Researcher: A tyrosine on a beta strand marks the site on our target, a KTSC domain-containing protein from Pseudomonadota. The binder is an antibody Fv.

Target: MQRYGNQSRESGVVAYDIDAGRIVVQFRNGDRYLYTEDSAGAANIARMHELARAGRGLSTFISQHAHDRYERKITTHQNDP

Starting design: VH: QVQLVQSGAEVKKPGSSVKVSCKASGGTFSRLLISWVRQAPGQGLEWMGWIIPIYGVANYAQKFQGRVIITADESSNTAYMELNSLKSEDTAVYYCAKNITVANGEGVSLLGLAFDIWGQGTMVTVSS VL: DIVLTQTPLSLPVSLGDQASISCRSSQSDSDYSFSRVVHWYLQKPGQSPKLLIYKTSNRFSGVPDRFSGSGSGTDFTLKISRVEAEDLGVYFCSQNDIFTDITFGAGTKLELK

Predicted complex (target, then binder):
Amino acid sequence: MQRYGNQSRESGVVAYDIDAGRIVVQFRNGDRYLYTEDSAGAANIARMHELARAGRGLSTFISQHAHDRYERKITTHQNDP
Amino acid sequence: QVQLVQSGAEVKKPGSSVKVSCKASGGTFSRLLISWVRQAPGQGLEWMGWIIPIYGVANYAQKFQGRVIITADESSNTAYMELNSLKSEDTAVYYCAKNITVANGEGVSLLGLAFDIWGQGTMVTVSS
Amino acid sequence: DIVLTQTPLSLPVSLGDQASISCRSSQSDSDYSFSRVVHWYLQKPGQSPKLLIYKTSNRFSGVPDRFSGSGSGTDFTLKISRVEAEDLGVYFCSQNDIFTDITFGAGTKLELK
């Protein structure tokens, strides 16, 4: 099974943006993923909102339940340290 | 009670580089979001990039991609901004600032990127 | 990219006046814009910017209640009910989105007539 986004260096959420029916998640590699109710389902979006606000479990949940169910991928500008 | 103290003013020649430091005291440095913002004389504010020290990977404004390097050293509670290939247009006061909220275990909320504590600023003058 | 347009660029006042400063956000063609907020800063001469209002309407700690923020969509306003001498300086709004990071408005200079 191929891991989403080559996750060994890209695992772990570093930023998020929550709105009604959607969430943007930025991973350590700088990539941002837009998840919507249409792409991931309302139950998954609600759960991701809860986990983001709680500050734990979001990365694991995405890997297990929402993996490739994003509507859009957005690459940000970053340099490796 | 976070405080941010920056390194002193610098005079540089075109084509050289500058590295400005920003030392944090108070709070938990590793989970701060530290931004760099510059202001040319008589001009407005221009965002350059941010870093969360525990993750060690910075985000950059597109204008500065390839010229700016933002790093953090957790052992010294210090963030750095290095700007390369300096031009006279880079003459500015360079500020570091922290986001009002800190990272939780899942990072920082992007909606609330508001900077509540600013360093005193570092004047960088680029002249031939 | 977001462009924040502040008006006016210069706002001459007498002490005790009301003041109102506008920040208008350009809109992206993207259907993915989130609920947008702006943040407001005051920069006095020779000083670093200081946060006044965050997320459109929340006064930061220590900011007097004569400052208020409002707005939604693309139009945001900072109001000062009775200008005091310590309020003089340059006011900046800021905003970010999922495609671009942080943008500042060009500033509004609040100054005595």

Modeller: All structures and binding effects here are computed rather than measured. H: and L: mark the antibody's heavy and light chains, unprefixed residues are the target's, and numbering runs sequentially along each chain.

That tyrosine is Tyr16. CDR-H3 pairs with its backbone and reaches the Gly55 loop. CDR-H2 and nearby framework meet Gln26 and His77 to Asn79, while the light chain covers Asp19, Val24, Leu34 and Arg72.

Researcher: If we swap in H:Asn104Ile/L:Phe34Glu, does the binder hold on any differently?

Modeller: Not really; predicted binding is about the same. H:Ile104 cannot keep the hydrogen bonds to Tyr16 and the Ala52 backbone, and L:Glu34 merely grazes Asp19, where phenylalanine covered a broad patch. New hydrogen bonds from H:Glu106 to Ser59 may compensate. The start remains the working design.

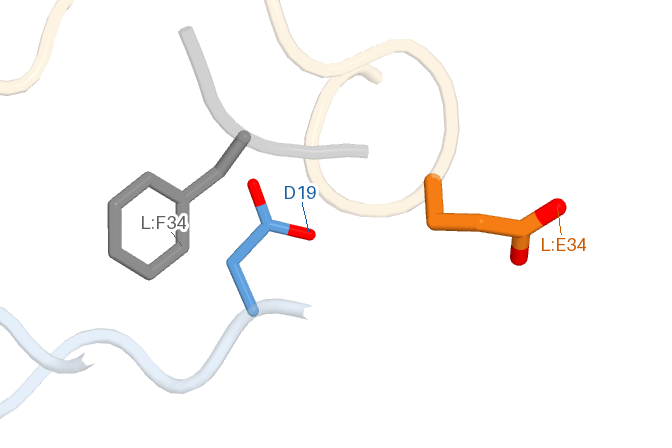
L:Phe34Glu near Asp19, with the old binder laid onto the new pose, the old side chain gray, the new orange and target residues blue. Here and below, any dashes link polar atoms that lie close in one sampled model; a bond that most other predictions lack is treated as absent in the text.

Researcher: Would dropping L:Phe99Leu from the panel mean missing a better binder?

Modeller: No, it is predicted to bind about the same. This CDR-L3 residue still rests against Ile74 but leaves Arg72, suggesting that the ring's extra reach adds little.

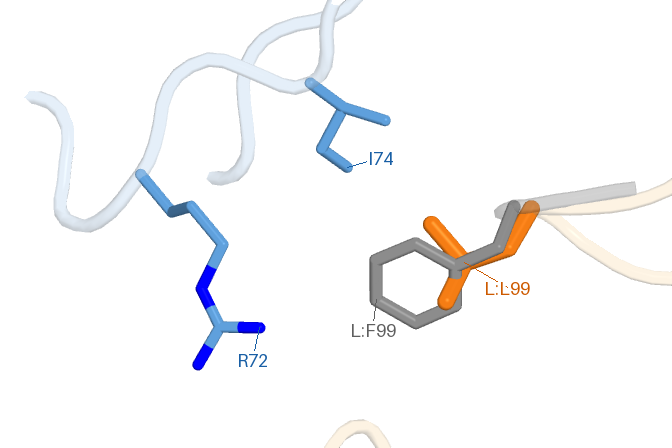
L:Phe99Leu with Arg72 and Ile74.

Researcher: Verdict on H:Tyr55Arg/H:Asn59Arg?

Modeller: Strongly detrimental, as modelled. In CDR-H2, the tyrosine lies against Val14 and the asparagine hydrogen-bonds to Gln26. The variant cannot be placed reliably, so its contacts are unknown. Long, charged side chains may fit poorly here, but neither edit can be singled out.

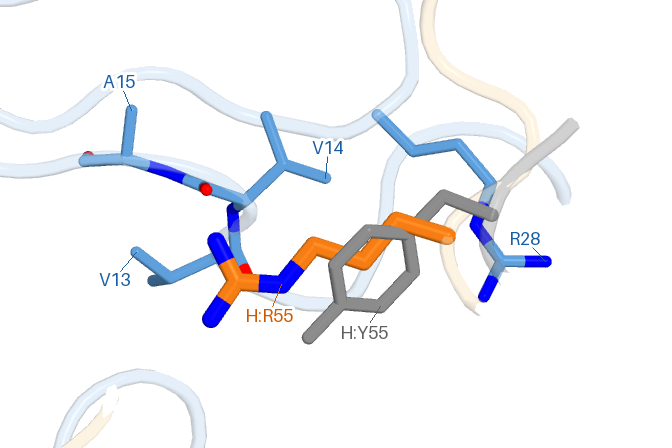
H:Tyr55Arg laid onto the earlier pose, near Val13, Val14, Ala15 and Arg28.

Researcher: Would L:Ser30Asp be a gain or a loss?

Modeller: Neither, by prediction. The CDR-L1 serine has no stable partner, whereas aspartate forms a salt bridge with Arg72. Meanwhile the L:Ser35 backbone loses its hydrogen bond to Asp19, possibly cancelling the benefit.

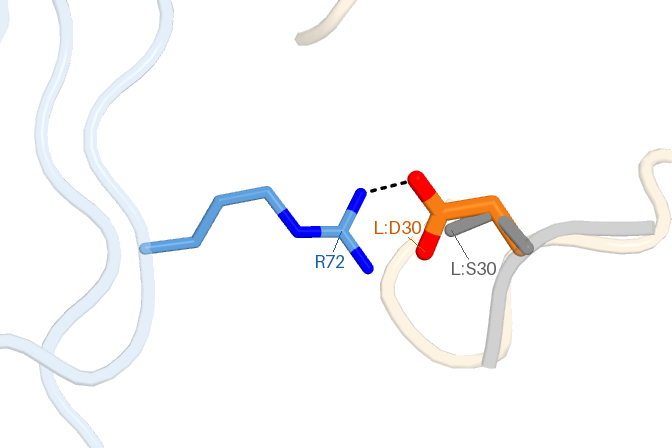
L:Ser30Asp with Arg72.

Researcher: What happens to binding in the H:Ser109Thr/H:Leu110His variant?

Modeller: It is expected to fall sharply. The original CDR-H3 residues sit against Tyr16 and Ala15, with H:Leu110 pairing backbone to backbone with Tyr16. No dependable arrangement emerges for the variant. Added branching or the polar ring might disturb that pairing.

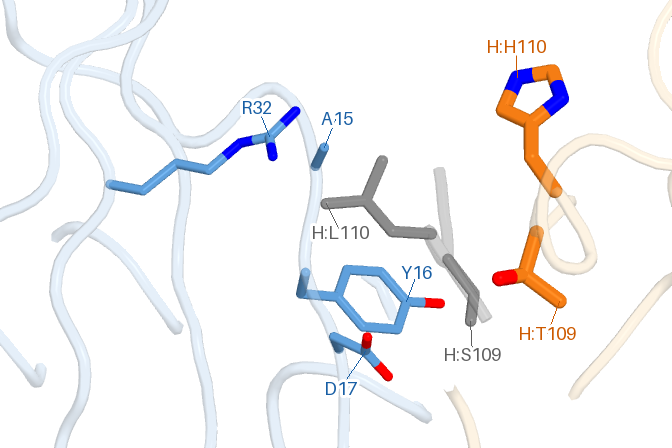
H:Ser109Thr/H:Leu110His laid onto the earlier pose, near Ala15, Tyr16, Asp17 and Arg32.

Researcher: How does H:Val108Leu affect the thermodynamic favourability of binding?

Modeller: It is essentially unaffected in the predictions. Both residues hydrogen-bond to Val14 and Tyr16 through the CDR-H3 backbone, which probably explains why a slightly larger side chain matters little.

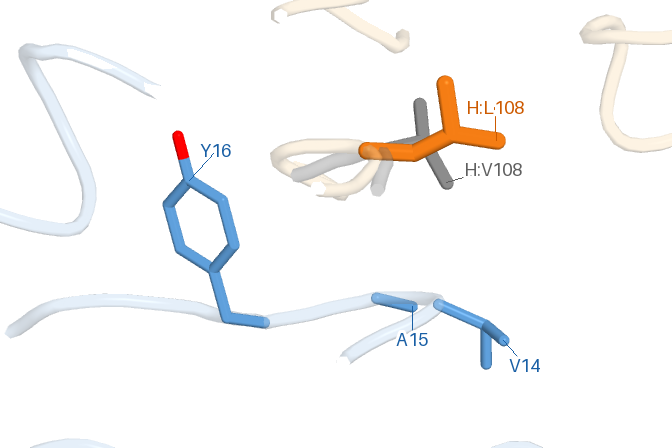
H:Val108Leu with Val14, Ala15 and Tyr16.

Researcher: With H:Leu111Lys swapped in, does the binder's hold change?

Modeller: Yes, it is predicted to hold on better. Leucine sets a nonpolar CDR-H3 side chain against acidic Asp17. Lysine keeps that packing, adds salt bridges to Asp17 and Asp19, and hydrogen-bonds to the Ile18 backbone. A hydrocarbon stem with a positive tip seems well matched to this patch. Elsewhere, H:Tyr60 gains a hydrogen bond to Asn79. This becomes the working design.

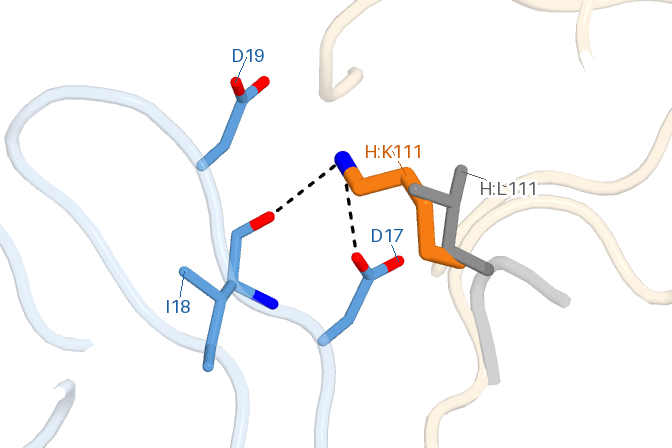
H:Leu111Lys with Asp17, Ile18 and Asp19.

Researcher: Would we overlook a better binder by dropping H:Gly107Trp/L:Phe34Tyr?

Modeller: No, predicted binding declines steeply, and the complex has no trustworthy placement. H:Gly107 skims the stretch from Val13 to Tyr16, where tryptophan may lack room. L:Phe34 nestles among residues including Ile18, Val24 and Leu34, where a hydroxyl could be awkward. Either edit might be responsible.

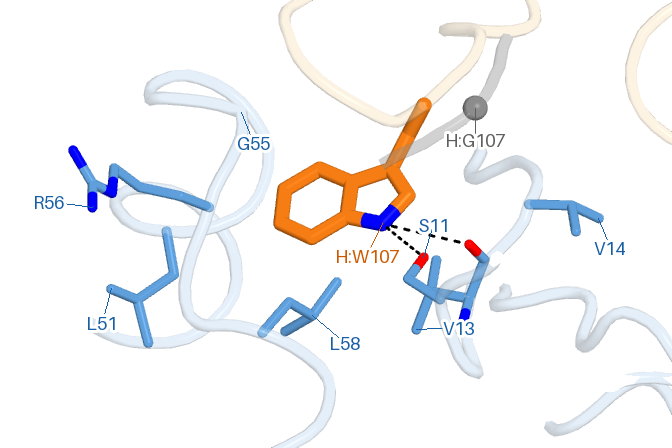
H:Gly107Trp with Val13, Val14, Leu51, Gly55 and Leu58.

Researcher: Your verdict on H:Arg31Asn/H:Val57Thr?

Modeller: Neutral, as computed. Neither residue at H:31, in CDR-H1, engages the target steadily. In CDR-H2, valine leans on Arg28 and Gln78, while the similarly sized, more polar threonine only brushes them and Pro81. That packing appears dispensable.

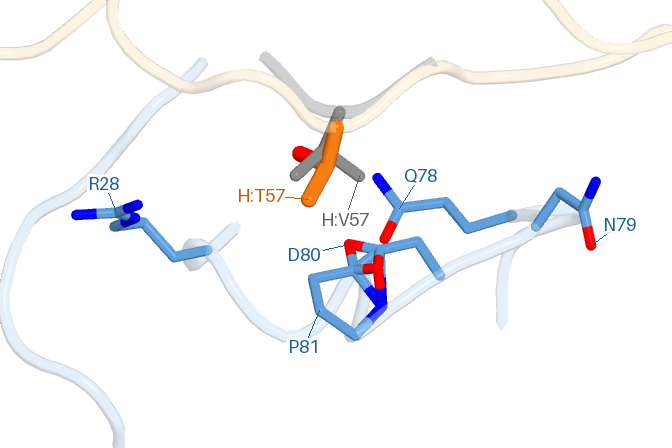
H:Val57Thr with Arg28 and Gln78 to Pro81.

Researcher: Is L:Asp31Arg/L:Ser35Thr a gain or a loss?

Modeller: A predicted gain, and both CDR-L1 edits join the working design. L:31 just grazes Arg22 before and after, and threonine keeps serine's backbone and side-chain hydrogen bonds to Asp19. H:Leu110 picks up packing against Arg32, while H:Lys111 loses its bond to Ile18. These contacts do not clearly explain the improvement.

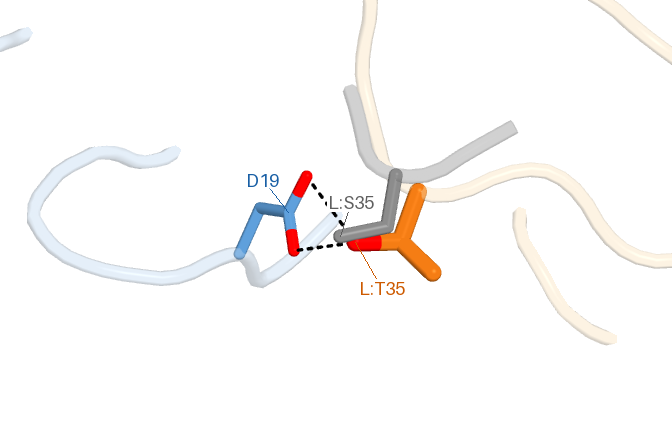
L:Ser35Thr with Asp19.

Researcher: What happens to binding with H:Thr101Asn/H:Asn104Thr?

Modeller: It is expected to rise, so both CDR-H3 edits carry forward. H:101 has no lasting target contact either way. H:Thr104 stays against Gly55 but lacks asparagine's hydrogen bond to the Ala52 backbone. No added contact accounts for the gain; an effect on loop shape is possible.

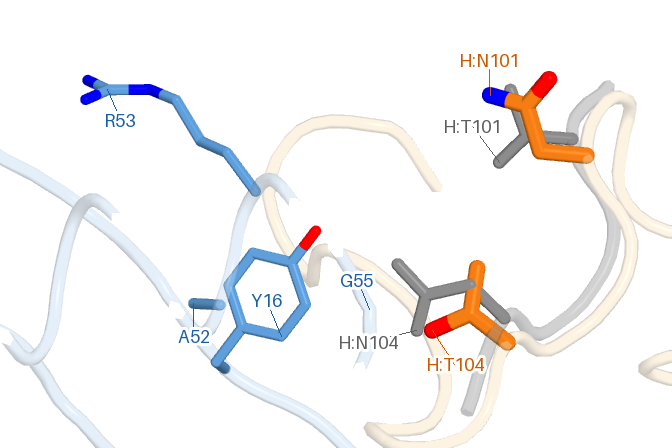
H:Thr101Asn/H:Asn104Thr with Tyr16, Ala52, Arg53 and Gly55.

Researcher: How does the favourability of binding respond to H:Thr104Glu/H:Leu110Gly?

Modeller: It goes down in the model. Glutamate scarcely reaches Gly55. Glycine keeps the backbone pairing with Tyr16 and adds a bond to Asp17, but gives up leucine's packing across Ala15, Tyr16, Asp17 and Arg32. Framework residue H:Tyr60 also parts from His77. Lost packing and a looser loop are plausible causes, though the edits are not separated.

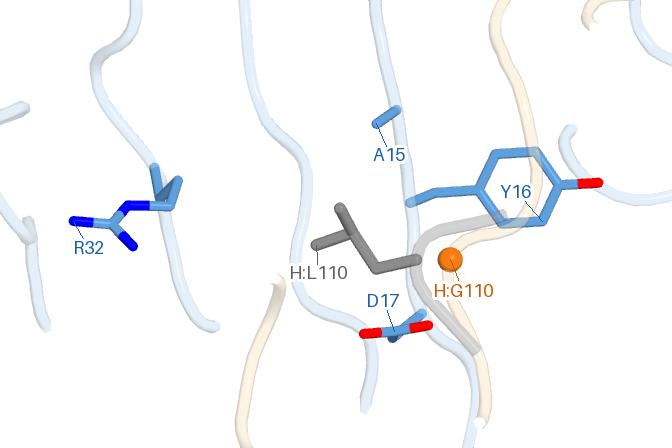
H:Leu110Gly with Ala15, Tyr16, Asp17 and Arg32.

Researcher: If we swap in H:Ile54Arg/H:Glu106Asp, is the hold any different?

Modeller: Yes, the predicted hold weakens. H:54, in CDR-H2, has no steady partner in either form. The shorter aspartate preserves glutamate's bonds to the backbones of Gly55, Gly57 and Leu58, but no longer reaches Val13. Hydrogen bonds from H:Tyr55 to Arg28 and H:Tyr60 to His77 also disappear, so the binder may sit differently.

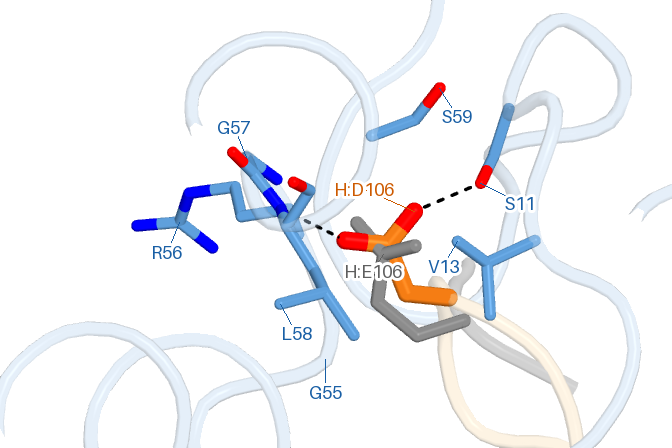
H:Glu106Asp with Ser11, Val13 and Gly55 to Ser59.

Researcher: Would leaving out L:Asp29Ser cost us a better binder?

Modeller: No, computed binding declines. The CDR-L1 aspartate forms a salt bridge with Arg72, whereas serine finds no stable contact. This lone edit suggests the charge matters, although heavy-chain contacts with His77 also go. New links from L:Tyr32 to Arg72 and H:Lys111 to Asp19 apparently fail to compensate.

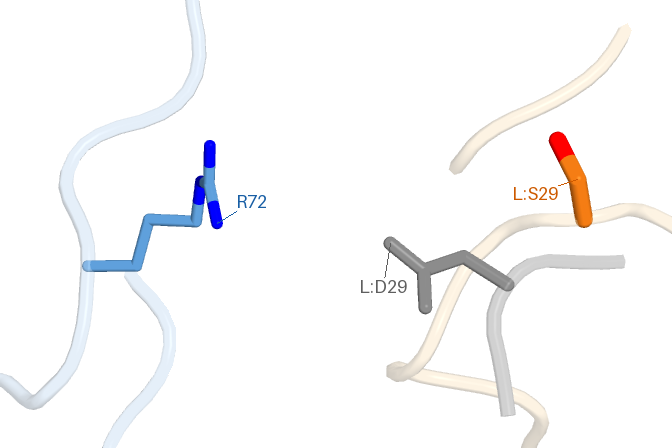
L:Asp29Ser with Arg72.

Researcher: Verdict on H:Val57Met/H:Ala58Val?

Modeller: Highly detrimental, by prediction. Methionine lies against Arg28 and Gly30 instead of Gln78. At H:58, light contact with His77 to Asn79 shrinks to Gln78 alone. H:Tyr60 lets go of His77, and H:Tyr55 loses its bond to Arg28. Extra bulk in CDR-H2 may displace the target's His77 segment.

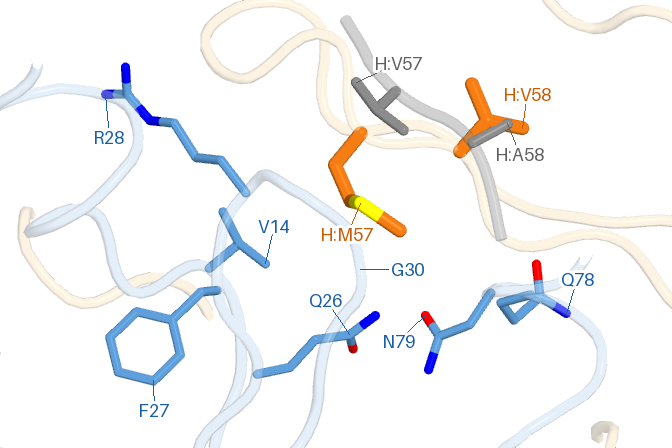
H:Val57Met/H:Ala58Val with Gln26, Arg28, Gly30, Gln78 and Asn79.

Researcher: Would H:Trp50Phe/H:Glu106Asp be a gain or a loss?

Modeller: A modelled loss. The CDR-H2 tryptophan brushes Gln26 and Arg32, which the smaller ring no longer reaches. Aspartate adds hydrogen bonds to Arg56 and Ser59 but loses Val13 packing and backbone pairing with Gly55, while H:Tyr60 leaves His77 and Gln78. Both variants containing H:Asp106 fare worse, hinting that length matters, but neither isolates it.

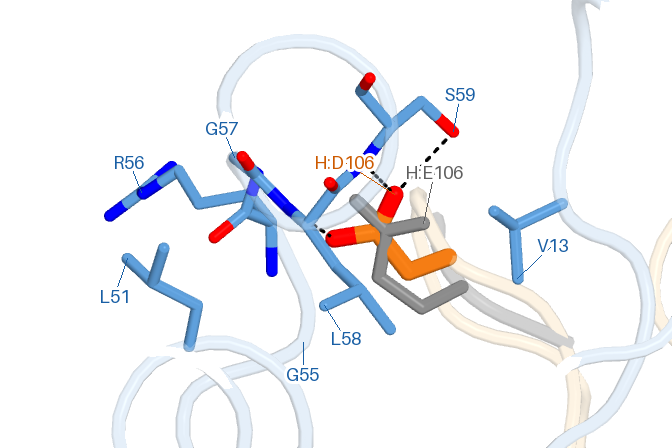
H:Glu106Asp with Val13, Leu51 and Gly55 to Ser59.

Researcher: Which design comes out best?

Modeller: The one carrying H:Thr101Asn/H:Asn104Thr/H:Leu111Lys/L:Asp31Arg/L:Ser35Thr. It is predicted to bind far better than the start, with moderate confidence in its interface.

Final design: VH: QVQLVQSGAEVKKPGSSVKVSCKASGGTFSRLLISWVRQAPGQGLEWMGWIIPIYGVANYAQKFQGRVIITADESSNTAYMELNSLKSEDTAVYYCAKNINVATGEGVSLKGLAFDIWGQGTMVTVSS VL: DIVLTQTPLSLPVSLGDQASISCRSSQSDSRYSFTRVVHWYLQKPGQSPKLLIYKTSNRFSGVPDRFSGSGSGTDFTLKISRVEAEDLGVYFCSQNDIFTDITFGAGTKLELK

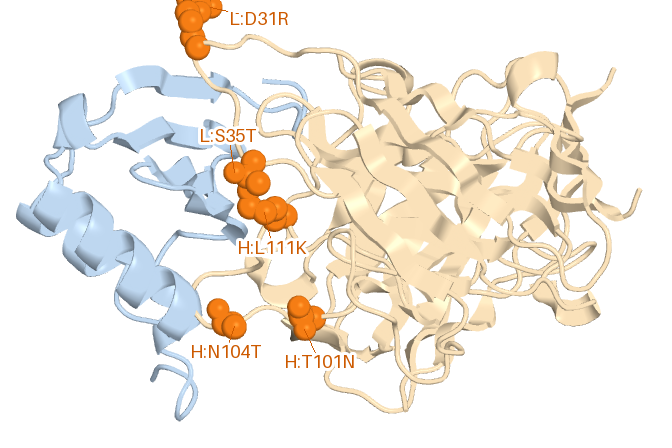
The whole final complex, with the target pale blue, the binder pale orange and side chains that differ from the start as orange spheres.

Researcher: So what does this target want from a binder?

Modeller: The predictions favour a CDR-H3 that pairs with the backbones of Val14, Tyr16 and Gly55. The clearest side-chain gain is lysine at H:111, facing acidic Asp17. Paired edits suggest keeping leucine at H:110 for packing, glutamate at H:106 for reach and glycine at H:107 for room, while H:108 accepts valine or leucine.

In the light chain, they favour aspartate at L:29 opposite Arg72, with a hydroxyl retained at L:35 beside Asp19 and either phenylalanine or leucine at L:99 against Ile74. L:Arg31 with L:Thr35, and H:Asn101 with H:Thr104, are supported only as pairs.

They argue against arginines together at H:55 and H:59, added bulk across H:57 and H:58, and changes that pull H:Tyr60 from His77, a contact repeatedly missing where predicted binding falls.